Side-chain substitutions in a minibinder for phosphoribosyl-ATP diphosphatase

The starting design is an 85-residue helical minibinder that rests its second and third helices against phosphoribosyl-ATP diphosphatase from Anaeromyxobacter. All structures and binding effects here are model predictions, not experimental findings.

Target: MADEKFLAQLWAVIESRKADEGAAESYTRKLLGNPSKIRKKVTEEAYEVNEAHQALLDGKDSKDHLAHEAADLVYHLFVLLASADVTPQAVYAELARRHAPRPAGGPGAGETP

Starting design: SKEEKILARLAILIKRFLKAVSKFKKFAKENPSPAGGKEAYRLKRIAIYHFKRVDRYMLMNDLDDDSERLKKLYAIRDDMYKSVQ

Modelled complex:
């Protein structure tokens, strides 16, 4: 069953590649050492998600391929975050702040995306 | 040498990418939308798969800094995305 625990496991693997000196051949480690490449990959995967989405709507492709491209985007986004020492928890905290429960009459209650 | 073997394999991967691009473009020209759209899309995906293999191979073998070669490959990929279908 995939859930937030699975994403934490993915993050742990990515983080381990920062210190893994014997895995110089690791794709993740190569990316972590190349910030401009990471940014290119994130943009590229976002484009491919968009194209896979349109192709699915057009009847030219499958839900499985869209899920595959989305997984690639998530992975590369996590590599980007790891390269800057920004944890996924920082992202979750920001999203939670935007969607905080609305206390009656409290400030900020209407500022969700 | 090690460098010669790396470059020889890169040439093979690039050839596969360019062959897939050529196949996509020929099919799309001969089968304009909408009748050819699904197959043209499939052929485009195959070409993109081969591009990703070239791109990954260059990164893994420290060839990523060859910006002129990578620029040419990106231009071919981008042109393919702009093609009808």
């Amino acid at each position: 069953m995939a859930d937030e625990k699975f994403l934490a496991q993915l993050w742990a693997v990515i983080e381990s590649r920062k210190a893994d000196e014997g895995a110089a051949e690791s794709y993740t480690r190569k990316l972590l050492g190349n910030p401009s490449k990471i940014r290119k990959k994130v943009t590229e995967e976002a484009y491919e998600v968009n194209e896979a989405h349109q192709a699915l709507l057009d009847g030219k492709d499958s839900k499985d391929h869209l899920a595959h491209e989305a997984a690639d985007l998530v992975y590369h986004l996590f590599v980007l975050l790891a390269s800057a020492d920004v944890t996924p928890q920082a992202v979750y905290a920001e999203l939670a702040r935007r969607h905080a429960p609305r206390p009656a009459g409290g400030p900020g209650a209407g500022e969700t995306p | 040498s090690k460098e010669e073997k790396i470059l020889a394999r890169l040439a093979i991967l690039i050839k596969r990418f360019l062959k897939a691009v050529s196949k996509f473009k020929k099919f799309a020209k001969e089968n304009p939308s909408p009748a050819g759209g699904k197959e043209a899309y499939r052929l485009k995906r195959i070409a993109i798969y081969h591009f990703k293999r070239v791109d990954r191979y260059m990164l893994m073998n420290d060839l990523d800094d060859d910006s002129e070669r990578l620029k040419k490959l990106y231009a071919i990929r981008d042109d393919m995305y702009k093609s009808v279908q």

Helix 2 supplies most of the interface. At one end, binder Tyr41 lies against target Ala55, Lys60 and Asp61; at the other, binder Leu59 and Met60 cover target Tyr27 and Lys30. Between them, binder Lys44, Arg45, Lys52 and Asp55 form salt bridges. From helix 3, Arg77 pairs with target Glu44, and Tyr81 meets target Tyr47 and Glu48.

Substitutions always refer to the binder. Each variant is built on the current lead, the best design so far, and its substitutions carry forward only if it ranks higher.

1. Problem: Does Asp62→Asn weaken or strengthen binding to the target? Solution: Neither; predicted binding is steady. This loop residue trades a salt bridge to target Lys30 for a hydrogen bond, suggesting that a neutral polar partner is enough.

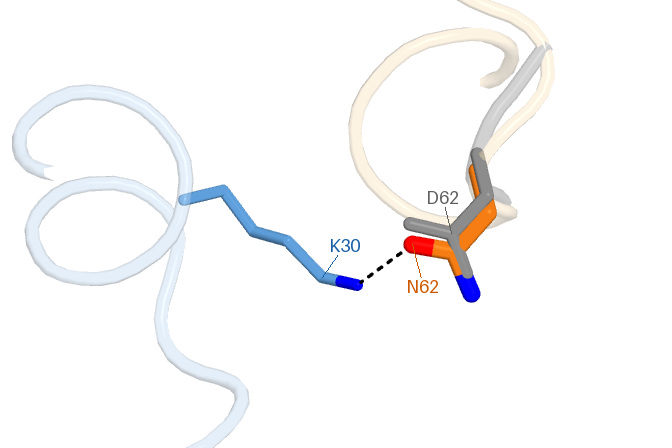
Asp62→Asn beside target Lys30, with the old side chain gray, the new one orange and the target blue. These views use one predicted model apiece and draw its polar contacts as dashes; the discussion ignores those that don't recur across predictions.

2. Problem: How is the favourability of binding affected by Phe51→Leu/Leu59→Arg/Leu70→Trp? Solution: It is predicted to fall steeply. No reliable bound arrangement emerges, so the new contacts are unknown. Leu59 had nestled against target Tyr27, Lys30 and Leu31, where a positive charge may fit poorly; the other substitutions could disturb the binder's own packing.

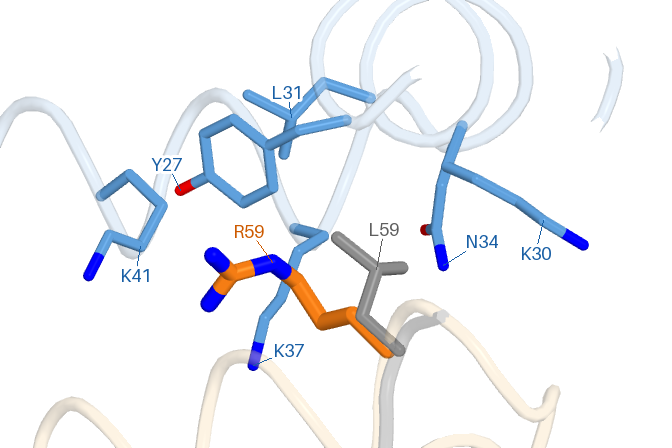
Leu59→Arg, overlaid on the earlier pose, near target Tyr27, Lys30 and Leu31.

3. Problem: Is binding gained or reduced with Tyr41→Arg/Arg45→Tyr? Solution: Reduced, in the model. Arg41 still touches target Ala55 and Lys60 but loses tyrosine's hold on target Asp61. Tyr45 offers that aspartate a hydrogen bond in place of a salt bridge, so the swap appears to serve it less well.

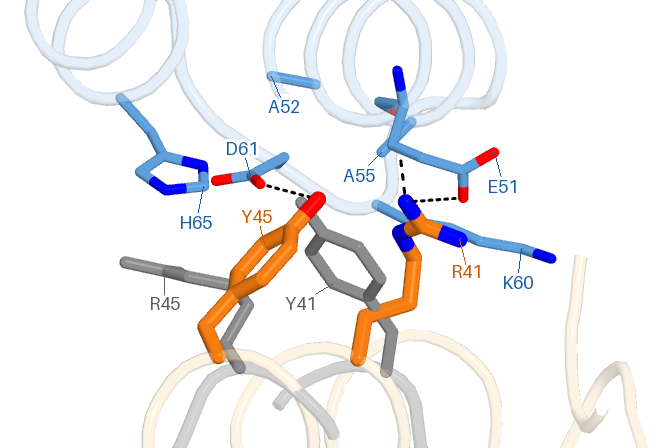
Tyr41→Arg/Arg45→Tyr near target Ala55, Lys60, Asp61 and His65.

4. Problem: Does Ile48→Arg/Leu59→Tyr/Asp62→Asn retain, exceed or fall short of the current lead's binding? Solution: It is predicted to exceed it, and becomes the lead. Ile48 only grazed target Glu48, whereas arginine lies against it and pairs with target Glu51, suiting this acidic patch. Tyr59 adds hydrogen bonds to target Asn34 and the Lys30 backbone, and Asn62 again hydrogen-bonds to that lysine. The gain cannot be assigned to one substitution.

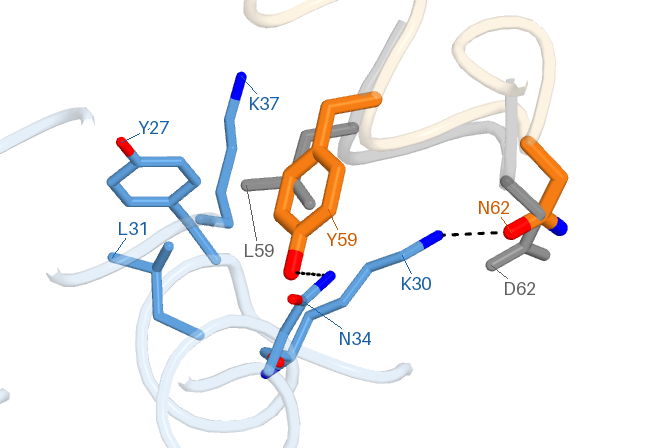
Leu59→Tyr/Asp62→Asn near target Tyr27, Lys30, Asn34 and Lys37.

5. Problem: Does Tyr59→Leu/Tyr74→Glu weaken or strengthen binding? Solution: It strengthens computed binding, and both substitutions carry forward. Leu59 gives up tyrosine's hydrogen bonds but still covers target Tyr27, Lys30 and Leu31. On helix 3, Glu74 replaces a hydrogen bond to target Lys40 with a salt bridge, and binder Asp55 gains one to target Lys41. These pairings may outweigh Glu74's closeness to target Glu44.

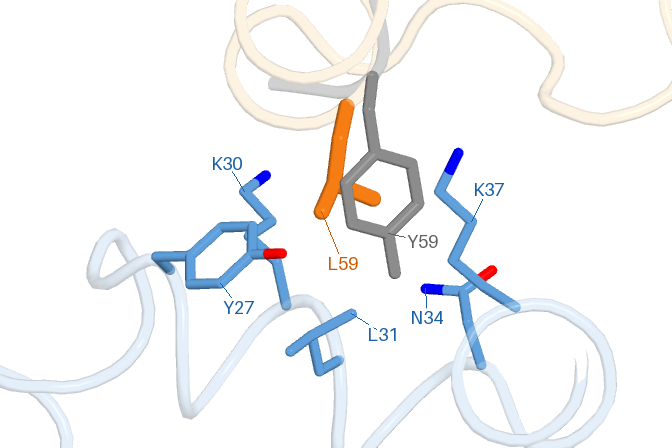
Tyr59→Leu near target Tyr27, Lys30, Leu31 and Asn34.

6. Problem: How does Lys38→Met/Met60→Gln affect the favourability of binding? Solution: It goes down in the prediction. Met38 only brushes target Lys60, on which lysine had rested, while Gln60 keeps target Tyr27 but loses Ser26 and Lys30. Thinner packing at the ends of helix 2 apparently outweighs new salt bridges in its middle.

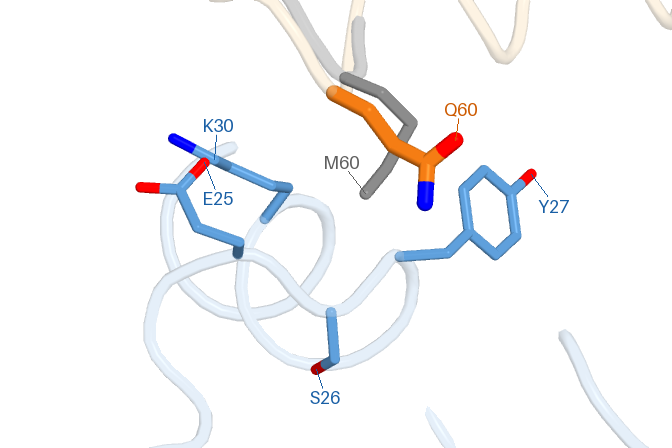
Met60→Gln near target Ser26, Tyr27 and Lys30.

7. Problem: Is binding gained or reduced with Gly37→Trp/Lys38→Asp/Tyr41→Asn? Solution: Predicted binding is greatly reduced. Trp37 settles against target Lys60, but Asp38 and Asn41 scarcely reach it. Losing the Tyr41 ring, which spanned target Glu51, Ala55, Lys60 and Asp61, is a plausible cause.

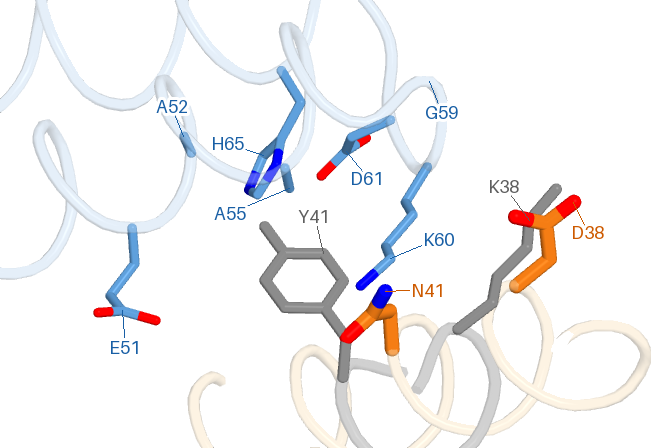
Lys38→Asp/Tyr41→Asn near target Glu51, Ala55, Lys60 and Asp61.

8. Problem: Does Arg56→Glu retain, exceed or fall short of the current lead's binding? Solution: It retains it, as modelled. Both side chains lean on target Tyr27 despite their opposite charges, so the contact probably relies on their carbon stems.

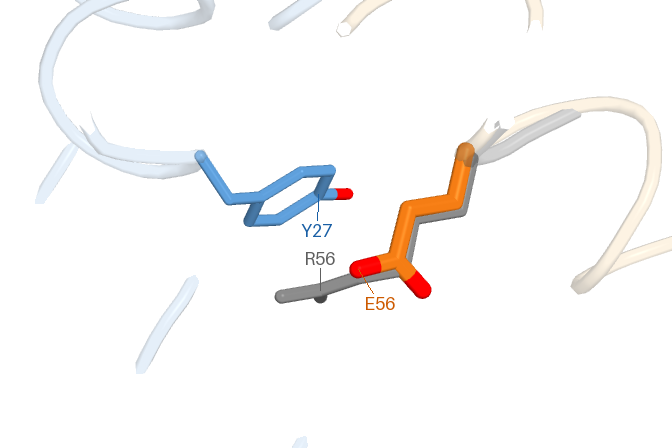
Arg56→Glu beside target Tyr27.

9. Problem: Does Leu70→Gly weaken or strengthen binding? Solution: It strengthens predicted binding, and this variant becomes the lead. Leu70, on helix 3, only skimmed target Lys37 and Lys40, and glycine makes no lasting contact, so local contacts do not explain the gain. The helix may settle differently: binder Glu74 gains a salt bridge to target Lys37 and no longer crowds target Glu44.

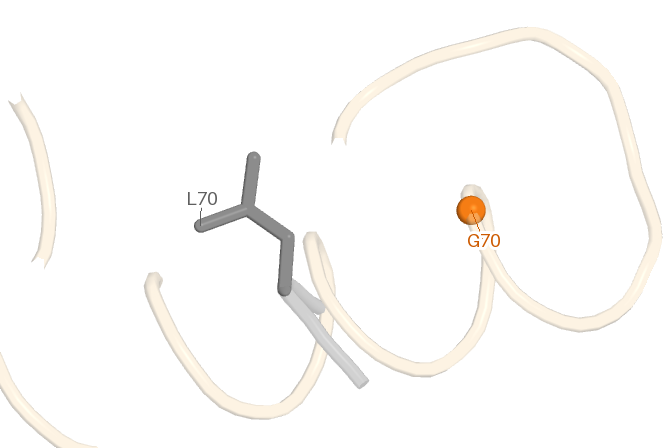
Leu70→Gly, with the old binder overlaid on the new pose and no target residue near enough to draw.

10. Problem: How is the favourability of binding affected by Arg56→Gly/Asn62→Tyr/Arg77→Gln? Solution: It drops sharply in the model. Gly56 loses target Tyr27, Tyr62 loses the hydrogen bond to target Lys30, and Gln77 reduces the salt bridge with target Glu44 to a hydrogen bond. Any of these could contribute, and glycine may also loosen helix 2.

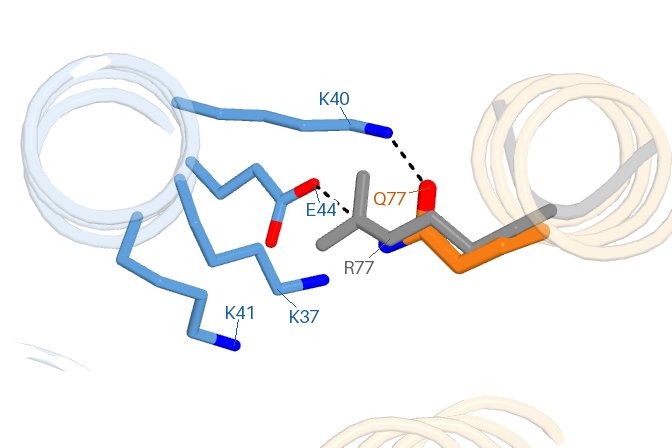
Arg77→Gln near target Lys37, Lys40, Lys41 and Glu44.

11. Problem: Is binding gained or reduced with Lys38→Met alone? Solution: Neither; computed binding is unchanged. Packing against target Lys60 dwindles to a light touch at no evident cost. This points to Met60→Gln as the likelier liability in variant 6, although the lead has since changed.

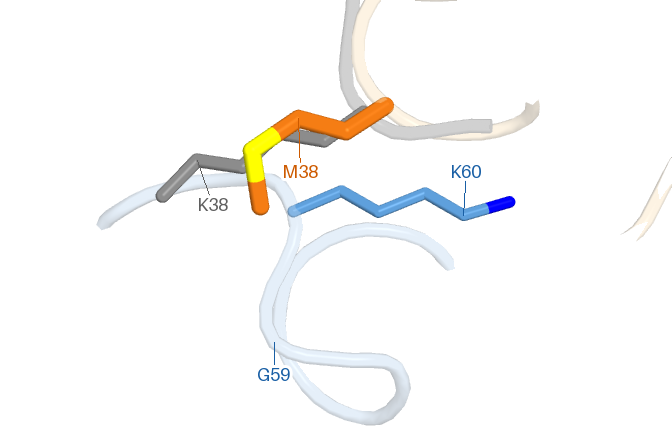
Lys38→Met beside target Gly59 and Lys60.

12. Problem: Does Arg48→Glu/Asp55→Pro/Tyr81→Glu retain, exceed or fall short of the current lead's binding? Solution: It is predicted to fall far short. Binder position 48 loses its salt bridge to target Glu51, and position 55 loses those to target Lys37 and Lys41. Glu81 gives up tyrosine's bonds to target Glu44 and Glu48 and brings negative charge near target Glu51. Proline may also distort helix 2.

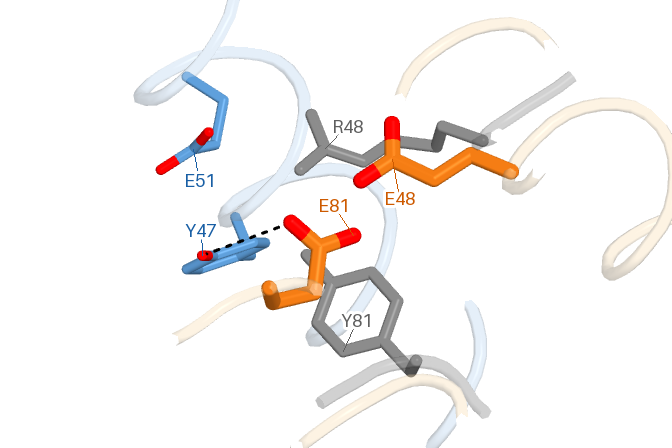
Arg48→Glu/Tyr81→Glu near target Tyr47 and Glu51, with the old binder overlaid on the new pose.

13. Problem: Does Asp55→Thr weaken or strengthen binding? Solution: It weakens modelled binding. Aspartate paired with target Lys37 and Lys41, whereas neutral threonine finds no stable partner. This lone substitution suggests that the negative charge matters, though threonine is also a modest helix former.

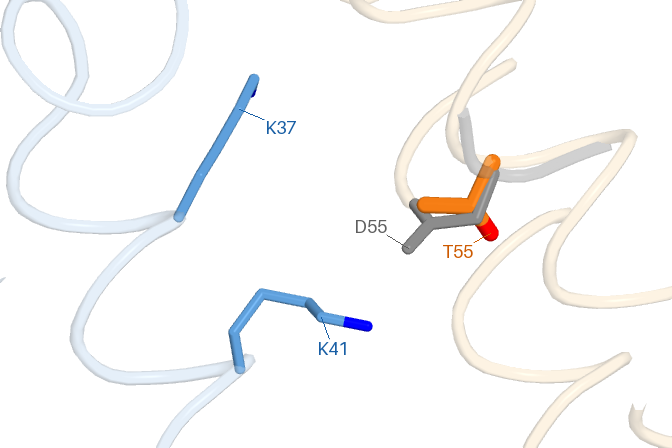
Asp55→Thr beside target Lys37 and Lys41.

14. Problem: How does Arg45→Ser/Arg77→Gln affect the favourability of binding? Solution: It is computed to go down greatly. Ser45 no longer reaches target His65, and Gln77 merely grazes target Glu44, arginine's salt-bridge partner. Lost reach and lost charge may both count.

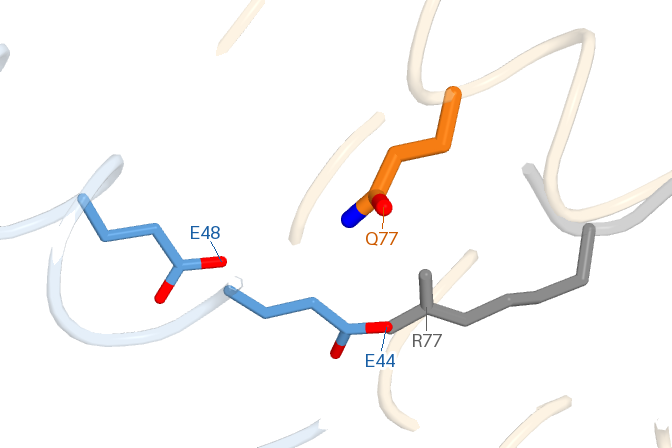
Arg77→Gln near target Glu44 and Glu48, with the old binder overlaid on the new pose.

15. Problem: Is binding gained or reduced with Arg48→Ala/Arg77→Glu? Solution: Much reduced, by prediction. Ala48 cannot pair with target Glu51, and Glu77 replaces the salt bridge to target Glu44 with likely repulsion from target Glu44 and Glu48. This acidic stretch seems to call for positive partners.

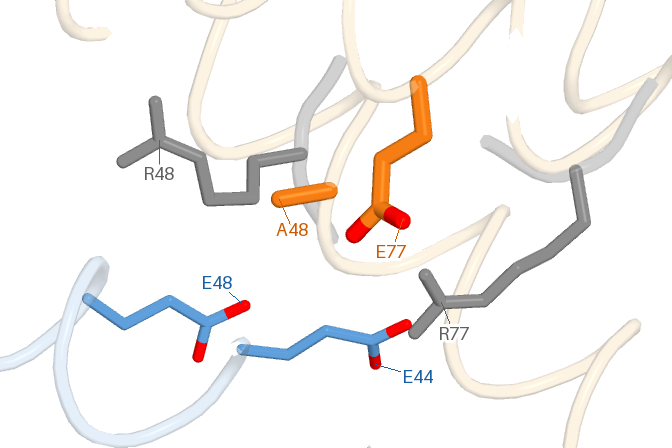
Arg48→Ala/Arg77→Glu near target Glu44 and Glu48, with the old binder overlaid on the new pose.

16. Problem: Does Arg56→Met/Met60→Ser/Arg77→His retain, exceed or fall short of the current lead's binding? Solution: It falls far short in the model. Met56 preserves contact with target Tyr27, but Ser60 exchanges packing on target Ser26, Tyr27 and Lys30 for a backbone hydrogen bond to that lysine. His77, shorter and usually neutral, only hydrogen-bonds to target Glu44. The latter two substitutions are the likelier causes.

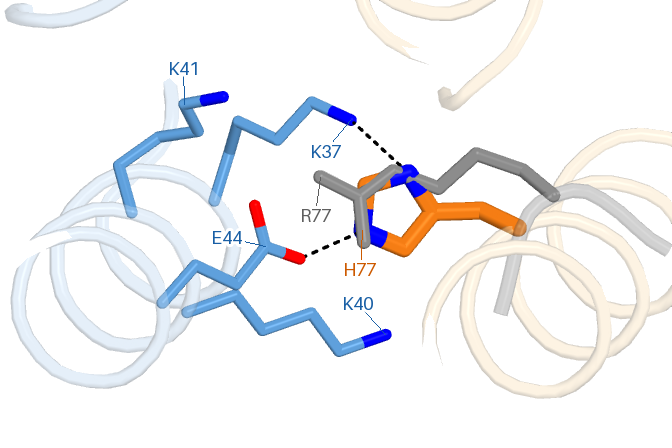
Arg77→His near target Lys37, Lys40, Lys41 and Glu44.

17. Problem: Does Asp55→Pro/Arg56→Lys/Asn62→Tyr weaken or strengthen binding? Solution: It severely weakens predicted binding. The binder cannot be placed with confidence, so no new contacts can be read. Proline is a reasonable suspect, since it removes the charge facing target Lys37 and Lys41 and interrupts helical hydrogen bonding.

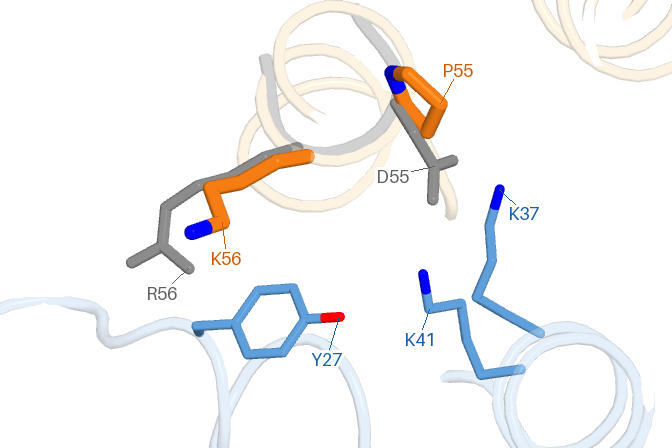
Asp55→Pro/Arg56→Lys, overlaid on the earlier pose, near target Tyr27, Lys37 and Lys41.

18. Problem: How is the favourability of binding affected by Met60→Trp/Tyr81→Lys? Solution: It is expected to go down. Trp60 rests on target Glu25 and Ser26, leaving the Tyr27 ring that methionine covered. Lys81 forms a salt bridge with target Glu48 but loses tyrosine's hydrogen bond to the target Glu44 backbone. Added bulk and charge apparently do not replace the earlier fit.

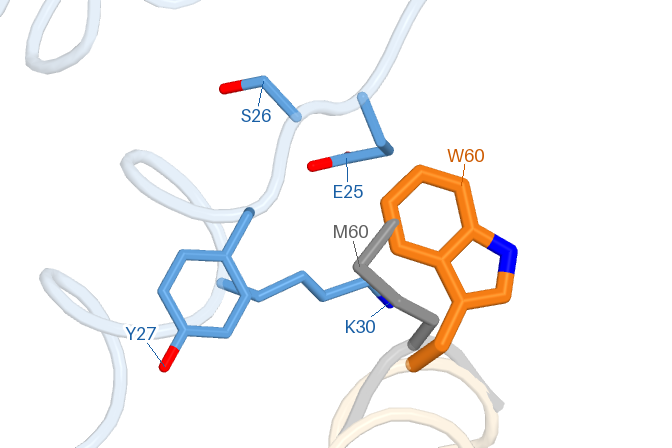
Met60→Trp near target Glu25, Ser26, Tyr27 and Lys30.

19. Problem: Is binding gained or reduced with Lys44→Asn/Tyr81→Asn/Gln85→Ile? Solution: Computed binding is heavily reduced. Target Glu51 loses its salt bridges to binder Lys44 and Arg48. Asn81 leaves target Glu44 and Glu48 for target Tyr47, which binder position 85 no longer touches. The damage is probably shared.

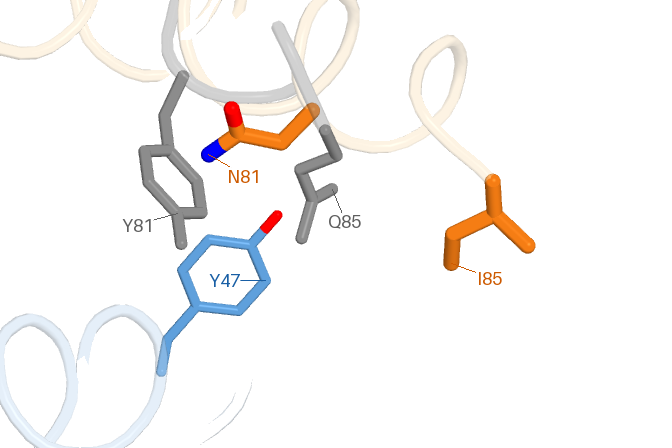
Tyr81→Asn/Gln85→Ile near target Tyr47, with the old binder overlaid on the new pose.

The best design overall is variant 9, which differs from the start by Ile48→Arg/Asp62→Asn/Leu70→Gly/Tyr74→Glu. Its predicted binding ranks far above the start's, and its interface is modelled with confidence.

Final design: SKEEKILARLAILIKRFLKAVSKFKKFAKENPSPAGGKEAYRLKRIARYHFKRVDRYMLMNNLDDDSERGKKLEAIRDDMYKSVQ

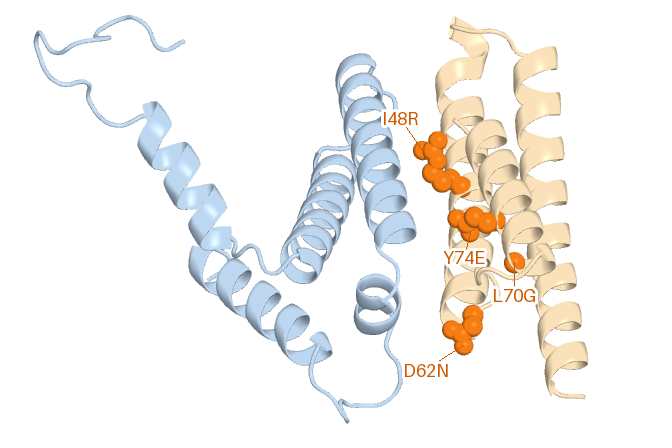
The final complex, with the target pale blue, the binder pale orange and side chains that differ from the start as orange spheres.

The predictions favor a binder that matches two charged patches. Target Glu44, Glu45, Glu48 and Glu51 are met by long, positive side chains at binder positions 44, 48, 52 and 77. Target Lys37, Lys40 and Lys41 are met by acidic ones at binder positions 55 and 74. Most of this evidence comes from combined substitutions: of these positions only 55 is tested alone, and the case for 52 rests on contacts.

Around those charges, the predictions favor tyrosine at binder positions 41 and 81, arginine at 45 reaching target His65, and leucine and methionine at 59 and 60 against target Tyr27. Glycine is preferred to leucine at binder position 70, while 38, 56 and 62 tolerate methionine, glutamate and asparagine respectively. The predictions disfavor acids facing the target's glutamates, shortened side chains at the main contacts, glutamine, serine or tryptophan in place of binder Met60, and proline within helix 2.